Interviewer: The starting design is a nanobody against a bacterial HEPN protein, with residues numbered sequentially along each chain.

Target: MKEKLYMLNKGLIKFKEWQEKAEEDMQSGHILIKHGGAPASIAFHAQQVAEKYLKGFIVFHGKSFEKTHHLDELINECKKVDNSFEDFADEIAMLDDYYIEARYPVDIKEDISLEEATEALEKSTKIRDFVLSKIENS

Starting nanobody: EVQLVESGGGLVQPGGSLRLSCAASGGTFIIVYMGWFRQAPGKEREFVAAIHMFSGDTAYADSVKGRFTISADNSKNTAYLQMNSLKPEDTAVYYCAKLALLTPTDWGQGTLVTVSS

A model of the two together, with the target as the first chain:
Amino acid sequence: MKEKLYMLNKGLIKFKEWQEKAEEDMQSGHILIKHGGAPASIAFHAQQVAEKYLKGFIVFHGKSFEKTHHLDELINECKKVDNSFEDFADEIAMLDDYYIEARYPVDIKEDISLEEATEALEKSTKIRDFVLSKIENS
Amino acid sequence: EVQLVESGGGLVQPGGSLRLSCAASGGTFIIVYMGWFRQAPGKEREFVAAIHMFSGDTAYADSVKGRFTISADNSKNTAYLQMNSLKPEDTAVYYCAKLALLTPTDWGQGTLVTVSS
Repeated sequence: MKEKLYMLNKGLIKFKEWQEKAEEDMQSGHILIKHGGAPASIAFHAQQVAEKYLKGFIVFHGKSFEKTHHLDELINECKKVDNSFEDFADEIAMLDDYYIEARYPVDIKEDISLEEATEALEKSTKIRDFVLSKIENS
Repeated sequence: EVQLVESGGGLVQPGGSLRLSCAASGGTFIIVYMGWFRQAPGKEREFVAAIHMFSGDTAYADSVKGRFTISADNSKNTAYLQMNSLKPEDTAVYYCAKLALLTPTDWGQGTLVTVSS
């Protein structure tokens, strides 16, 4: 049976690839919190957790996405499959600002507090848990 | 909990056709994989076909490949099994299943298909 079903495994395999990368960001965020790391770095990892889990959800459902780091674009694709992603508008709005593509020091967002960064990781965890619940029960 | 209701079973002559339907209702999660299994008298339940409800990717048991076609209408949470060129050995109770991560987690009550002269 497993061998006959392997063609159906593609979505799950791709999801697990994204999940693995997202969990690296989750671990990095927690390590930085524990050891007093830069709040901007913590918040960046929080954004990356959400981005990668949303991308994983999309590919699990046999869909593609535009190359983007914008969470509002990714969640709009997720809502086409499951409208309950609408409940995460506040989390997405917060996290969407934390993506960093800095080439120069002036590009770095430096006004993020540790409290804000910790909250960002908590909100990204809510998105992770929601996606995992949907995948595991799909 | 997900409720699965099969329909379309019946008595058909060898070489004939039947179309089974499985409508899913209830539950709190999107259904991504649905499948058909069958159980002949005195035998274990065996895999027939499965489909990814969104991508349309399918898998079939070797014994039905080329004769059976699984399809889906995810707007209705419904999977269909078109069975053509039926043989007496296809006689069984056909069960619809919801698959979670390609493992059956919920079953319908079954619909009987009898292929006989």

How does it sit?

Designer: All structures and binding effects here are predicted from modelled interfaces, not measured. The binder's framework residues F37 and F47 cover the target's N-terminus. In CDR1, Y33 lies against target L8 and F60 and hydrogen-bonds to the L8 backbone. In CDR2, H52 bonds to the backbone of target F60, while F54 rests on H61 and V81. CDR3 reaches both the target's first helix and its C-terminal end.

Interviewer: The first candidate is Y33→F + L102→F. Does it reduce predicted affinity?

Designer: Yes, it reduces it, and no reliable pose emerges. Y33 loses the hydroxyl that can bond to the target backbone, while CDR3's L102, which fits against target L5, L8 and N9, becomes a bulkier ring. Either could be responsible.

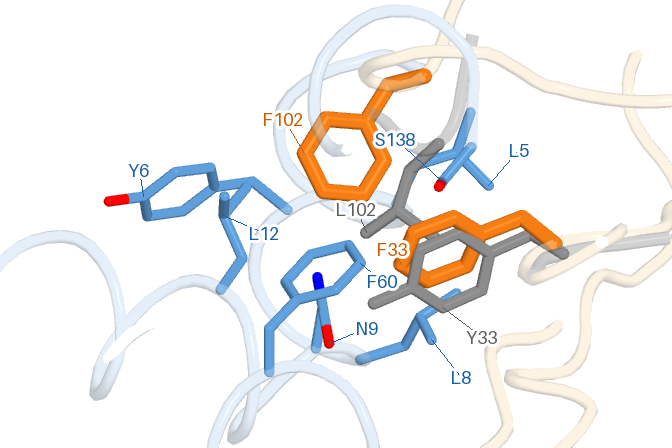
Y33→F + L102→F near target L5, L8, N9 and F60, with old side chains gray, new ones orange and target residues blue. Each close-up shows one of several predicted models, with close polar atoms joined by dashes; the description keeps to bonds found in a majority of the models.

Interviewer: If the binder carries I30→P + A100→L, does modelled binding get stronger?

Designer: Yes, it gets stronger. In CDR1, P30 gives up isoleucine's backbone bond to target S138 but touches V81 as well as D82. In CDR3, A100 only grazes the target's tail, whereas leucine settles against N137. Binder L101 gains a backbone bond to S138 and leaves L12 and I135; Y33 also reaches S138, L102 leaves N9, and K65 nears the like-charged target K4. A closer fit at the tail may outweigh the losses, though neither mutation is tested alone. This becomes the template, the design that new mutations build on.

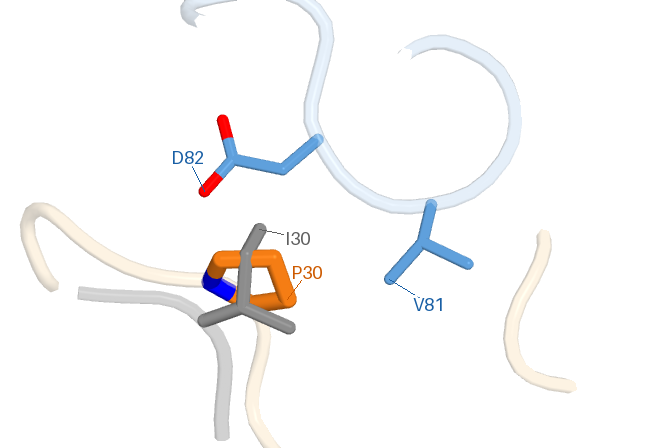
I30→P beside target V81 and D82.

Interviewer: Does A50→V tend to improve or spoil predicted binding?

Designer: It spoils it badly, leaving no trustworthy pose. This CDR2 alanine just brushes target L5 and L8. That might look like a gap to fill, but there is probably too little room for a branched side chain.

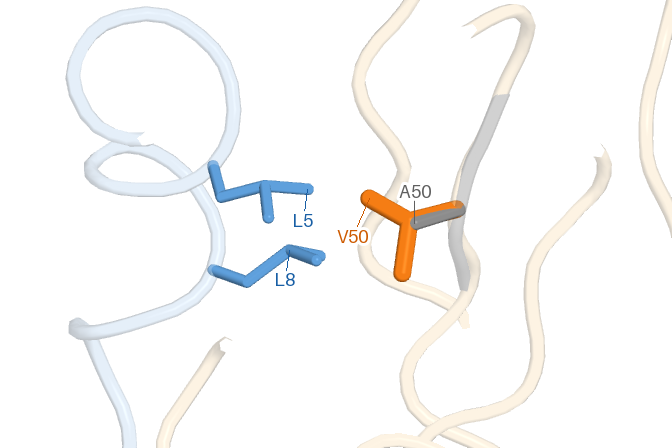
A50→V laid onto the template's pose, near target L5 and L8.

Interviewer: Claim: L100→H is a better predicted binder than the template. Agree or disagree?

Designer: Disagree; it comes out far worse, and its placement is uncertain. Leucine lies against target N137. A rigid, polar imidazole may be unable to reproduce that fit or find hydrogen-bond partners there.

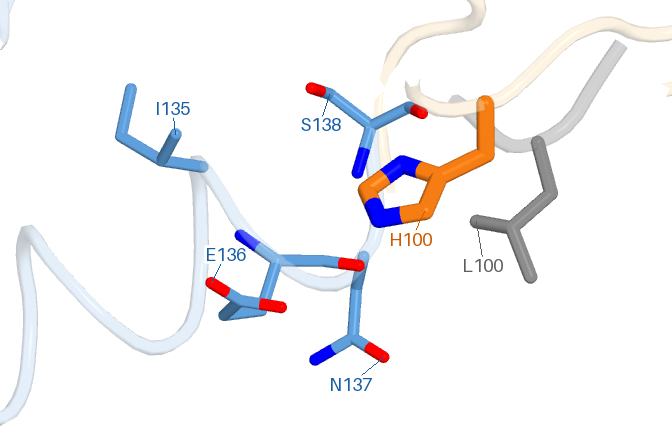
L100→H beside target I135, E136, N137 and S138.

Interviewer: Does Y33→F + H52→N lower the computed affinity?

Designer: Yes, sharply, with no dependable pose. In the template, Y33 bonds to the backbone of target L8, and H52 to that of F60 while leaning on H61. Phenylalanine lacks the hydroxyl, and asparagine is shorter than histidine and has no ring. Both bonds may be at risk, but I can't divide the blame.

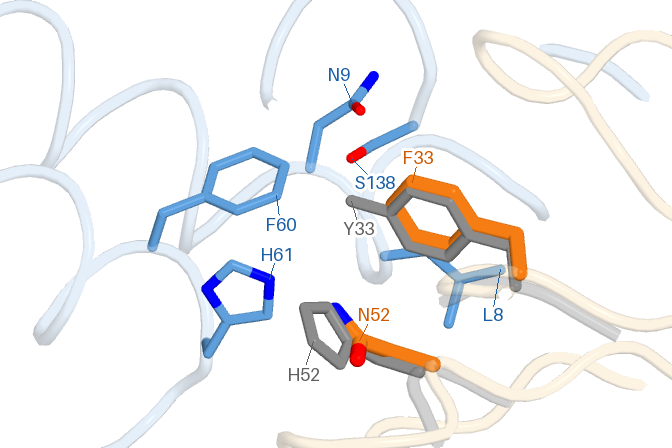
Y33→F + H52→N near target L8, F60 and H61.

Interviewer: With S55→T, would predicted binding strengthen?

Designer: No, it would weaken. This CDR2 serine skims target H61 and G62, and threonine adds only a faint touch on F60. Meanwhile, binder H52 loses its packing against H61, so the extra methyl may nudge the loop out of position.

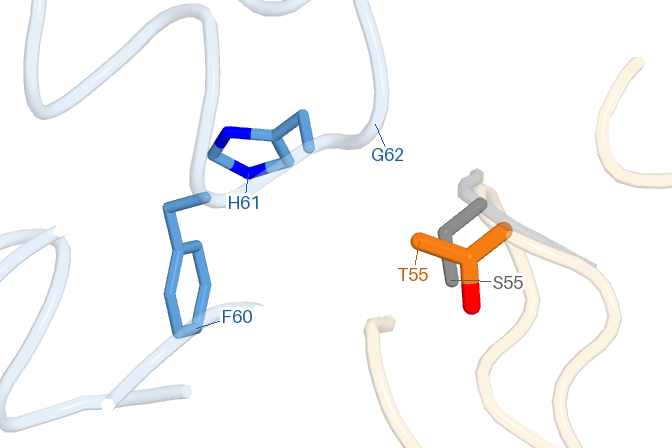
S55→T beside target F60, H61 and G62.

Interviewer: Is H52→W expected to help or harm binding?

Designer: It harms it greatly in the model, which finds no convincing pose. Tryptophan can still donate a hydrogen bond, but its double ring probably cannot fit where histidine meets the target's F60 backbone and H61.

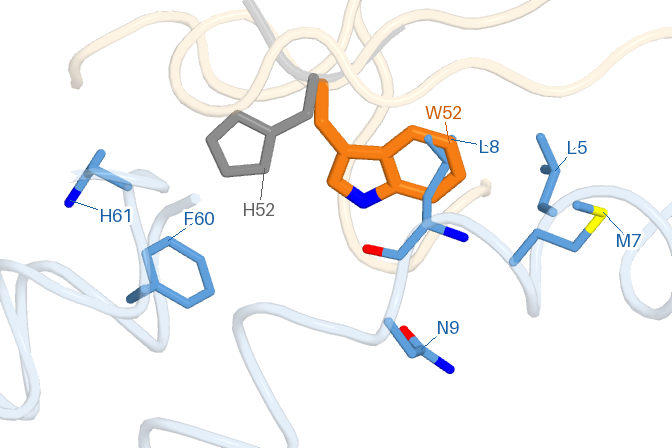
H52→W laid onto the template's pose, near target L8, F60 and H61.

Interviewer: Suppose I claim F54→Q + L99→V beats the template. Do the predictions agree?

Designer: No, it falls far behind and has no clear pose. Glutamine replaces the ring spanning target H61 and V81 with a flexible polar chain. CDR3's L99 hardly reaches target S138, so I suspect position 54, although valine could also alter CDR3's shape.

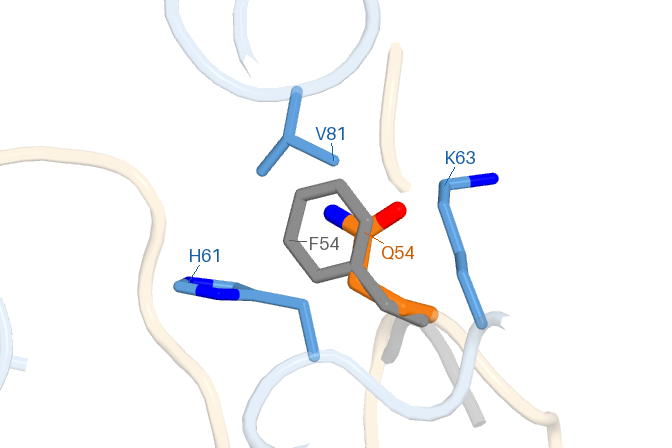
F54→Q near target H61, K63 and V81.

Interviewer: Does L101→R reduce modelled affinity?

Designer: No, it raises it greatly. The template's leucine contributes a backbone-to-backbone bond with target S138. Arginine keeps that and adds a hydrogen bond to the backbone of E136. Its long, positive side chain plausibly suits this helix end, where carbonyl oxygens lack their usual partners. This candidate is the new template.

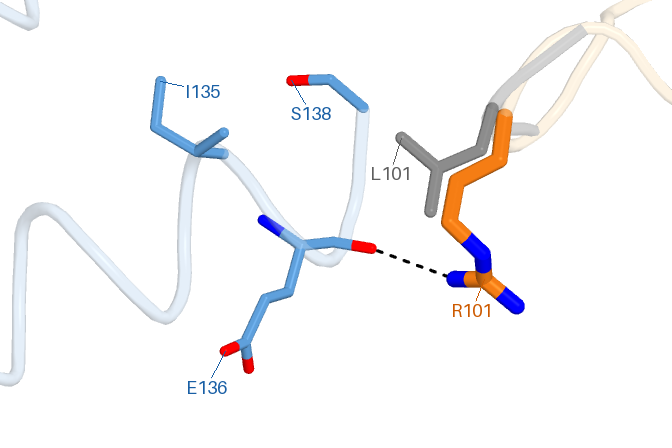
L101→R beside target I135, E136 and S138.

Interviewer: If the binder has F54→L, is stronger binding predicted?

Designer: No, much weaker. Phenylalanine touches both target H61 and V81, while leucine keeps only H61. Being hydrophobic is apparently not enough; the ring's reach and flat face seem to matter.

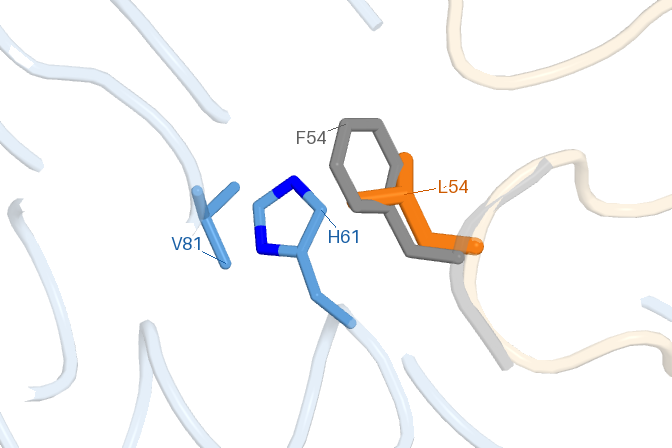
F54→L beside target H61 and V81.

Interviewer: Does F54→V + L102→Y improve or spoil computed binding?

Designer: It spoils it severely. Valine also holds target H61 but misses V81. Y102 keeps leucine's contacts with target L5 and L8 and adds packing and a hydrogen bond to N9, while binder A59 slips off L8. Shortening position 54 could explain the drop, so tyrosine's own effect stays unknown.

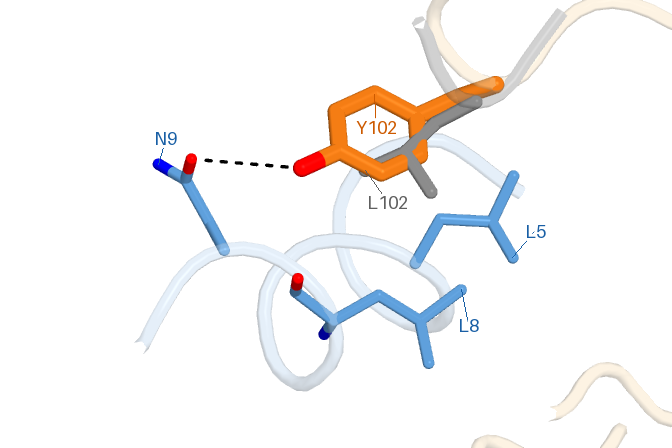
L102→Y beside target L5, L8 and N9.

Interviewer: Claim: H52→Q + R101→L outperforms the template in predicted binding. Agree?

Designer: Disagree; it does worse. Glutamine preserves the bond to the target's F60 backbone but loses the packing on H61, and binder F54 gains a backbone bond to K63. Restoring L101 removes the bond to target E136. That reversal alone could account for the decline, so glutamine isn't necessarily at fault.

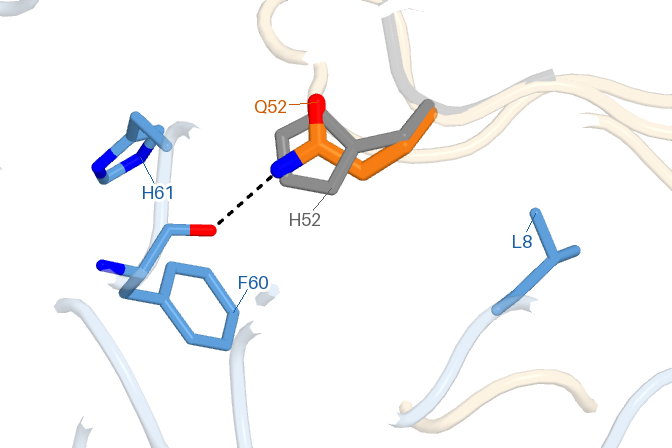
H52→Q near target L8, F60 and H61.

Interviewer: Is Y33→P + L100→D expected to reduce affinity?

Designer: Yes, heavily, and the pose is unresolved. Proline removes the tyrosine that bonds to target L8 and packs against L8 and S138, and it may distort the backbone. Aspartate puts a negative charge where leucine covers N137 and S138, near the target's acidic end. Both are plausible causes.

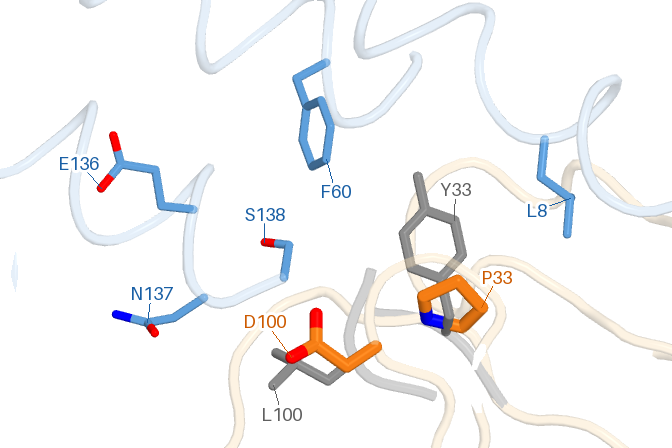
Y33→P + L100→D laid onto the template's pose, near target L8, F60, N137 and S138.

Interviewer: Would V32→N + Y33→T tighten modelled binding?

Designer: No, it would become far weaker, with no credible pose. CDR1's V32 sits against target F60 and S138, and asparagine makes that spot polar. Threonine has a hydroxyl but is probably too short to reach the L8 backbone as tyrosine does. Their effects can't be separated.

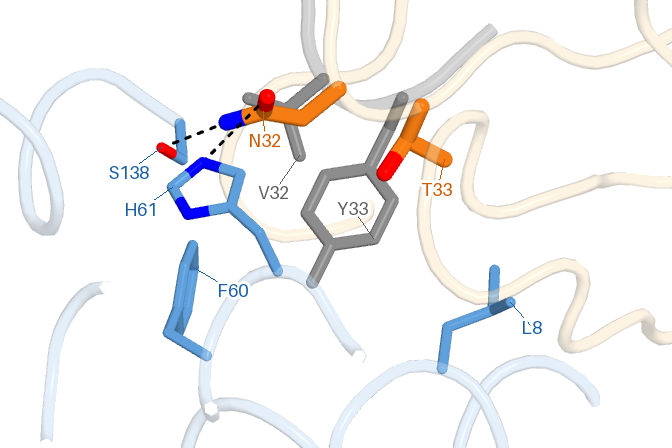
V32→N + Y33→T near target L8, F60, H61 and S138.

Interviewer: Does H52→V + L99→V tend to help or hurt predicted binding?

Designer: It hurts it a great deal, and no pose is well supported. Valine's side chain cannot make histidine's hydrogen bond to target F60. L99 has only a glancing contact with target S138, but L99→V appears in two poor candidates and never alone, so it may contribute.

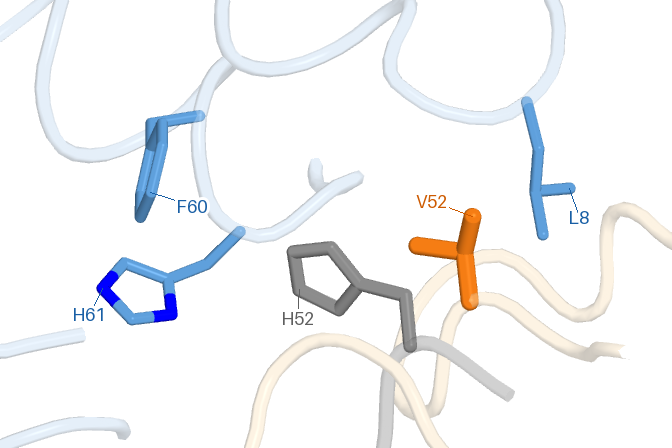
H52→V near target L8, F60 and H61.

Interviewer: Which design comes out best overall?

Designer: The one carrying I30→P + A100→L + L101→R. It is predicted to bind far better than the start, with moderate confidence in its interface.

Final nanobody: EVQLVESGGGLVQPGGSLRLSCAASGGTFPIVYMGWFRQAPGKEREFVAAIHMFSGDTAYADSVKGRFTISADNSKNTAYLQMNSLKPEDTAVYYCAKLLRLTPTDWGQGTLVTVSS

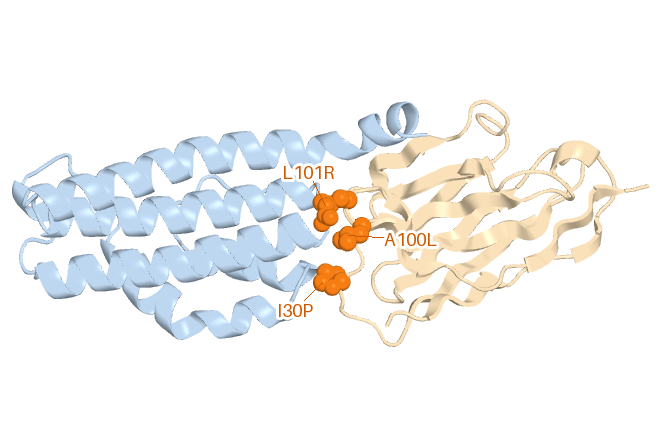
The whole final complex, with the target pale blue, the binder pale orange and side chains that differ from the start as orange spheres.

Interviewer: What does this target want from a binder?

Designer: The predictions favor hydrophobic cover for the target's N-terminal stretch, supplied by binder F37, F47, A59 and L102, with a small residue at 50 and a salt bridge from binder D62 to target K4. They favor keeping V32 against target F60, Y33 bonded to the L8 backbone, and H52 bonded to the F60 backbone, though the evidence for 32 and 33 comes from paired mutations. Position 54 seems to need an aromatic ring spanning target H61 and V81.

At the target's tail, they favor leucine at 100, introduced together with P30, and most clearly arginine at 101, bonding to the E136 backbone. They argue against extra bulk at 50, 52 or 55, shorter side chains at 54, and histidine or probably aspartate at 100.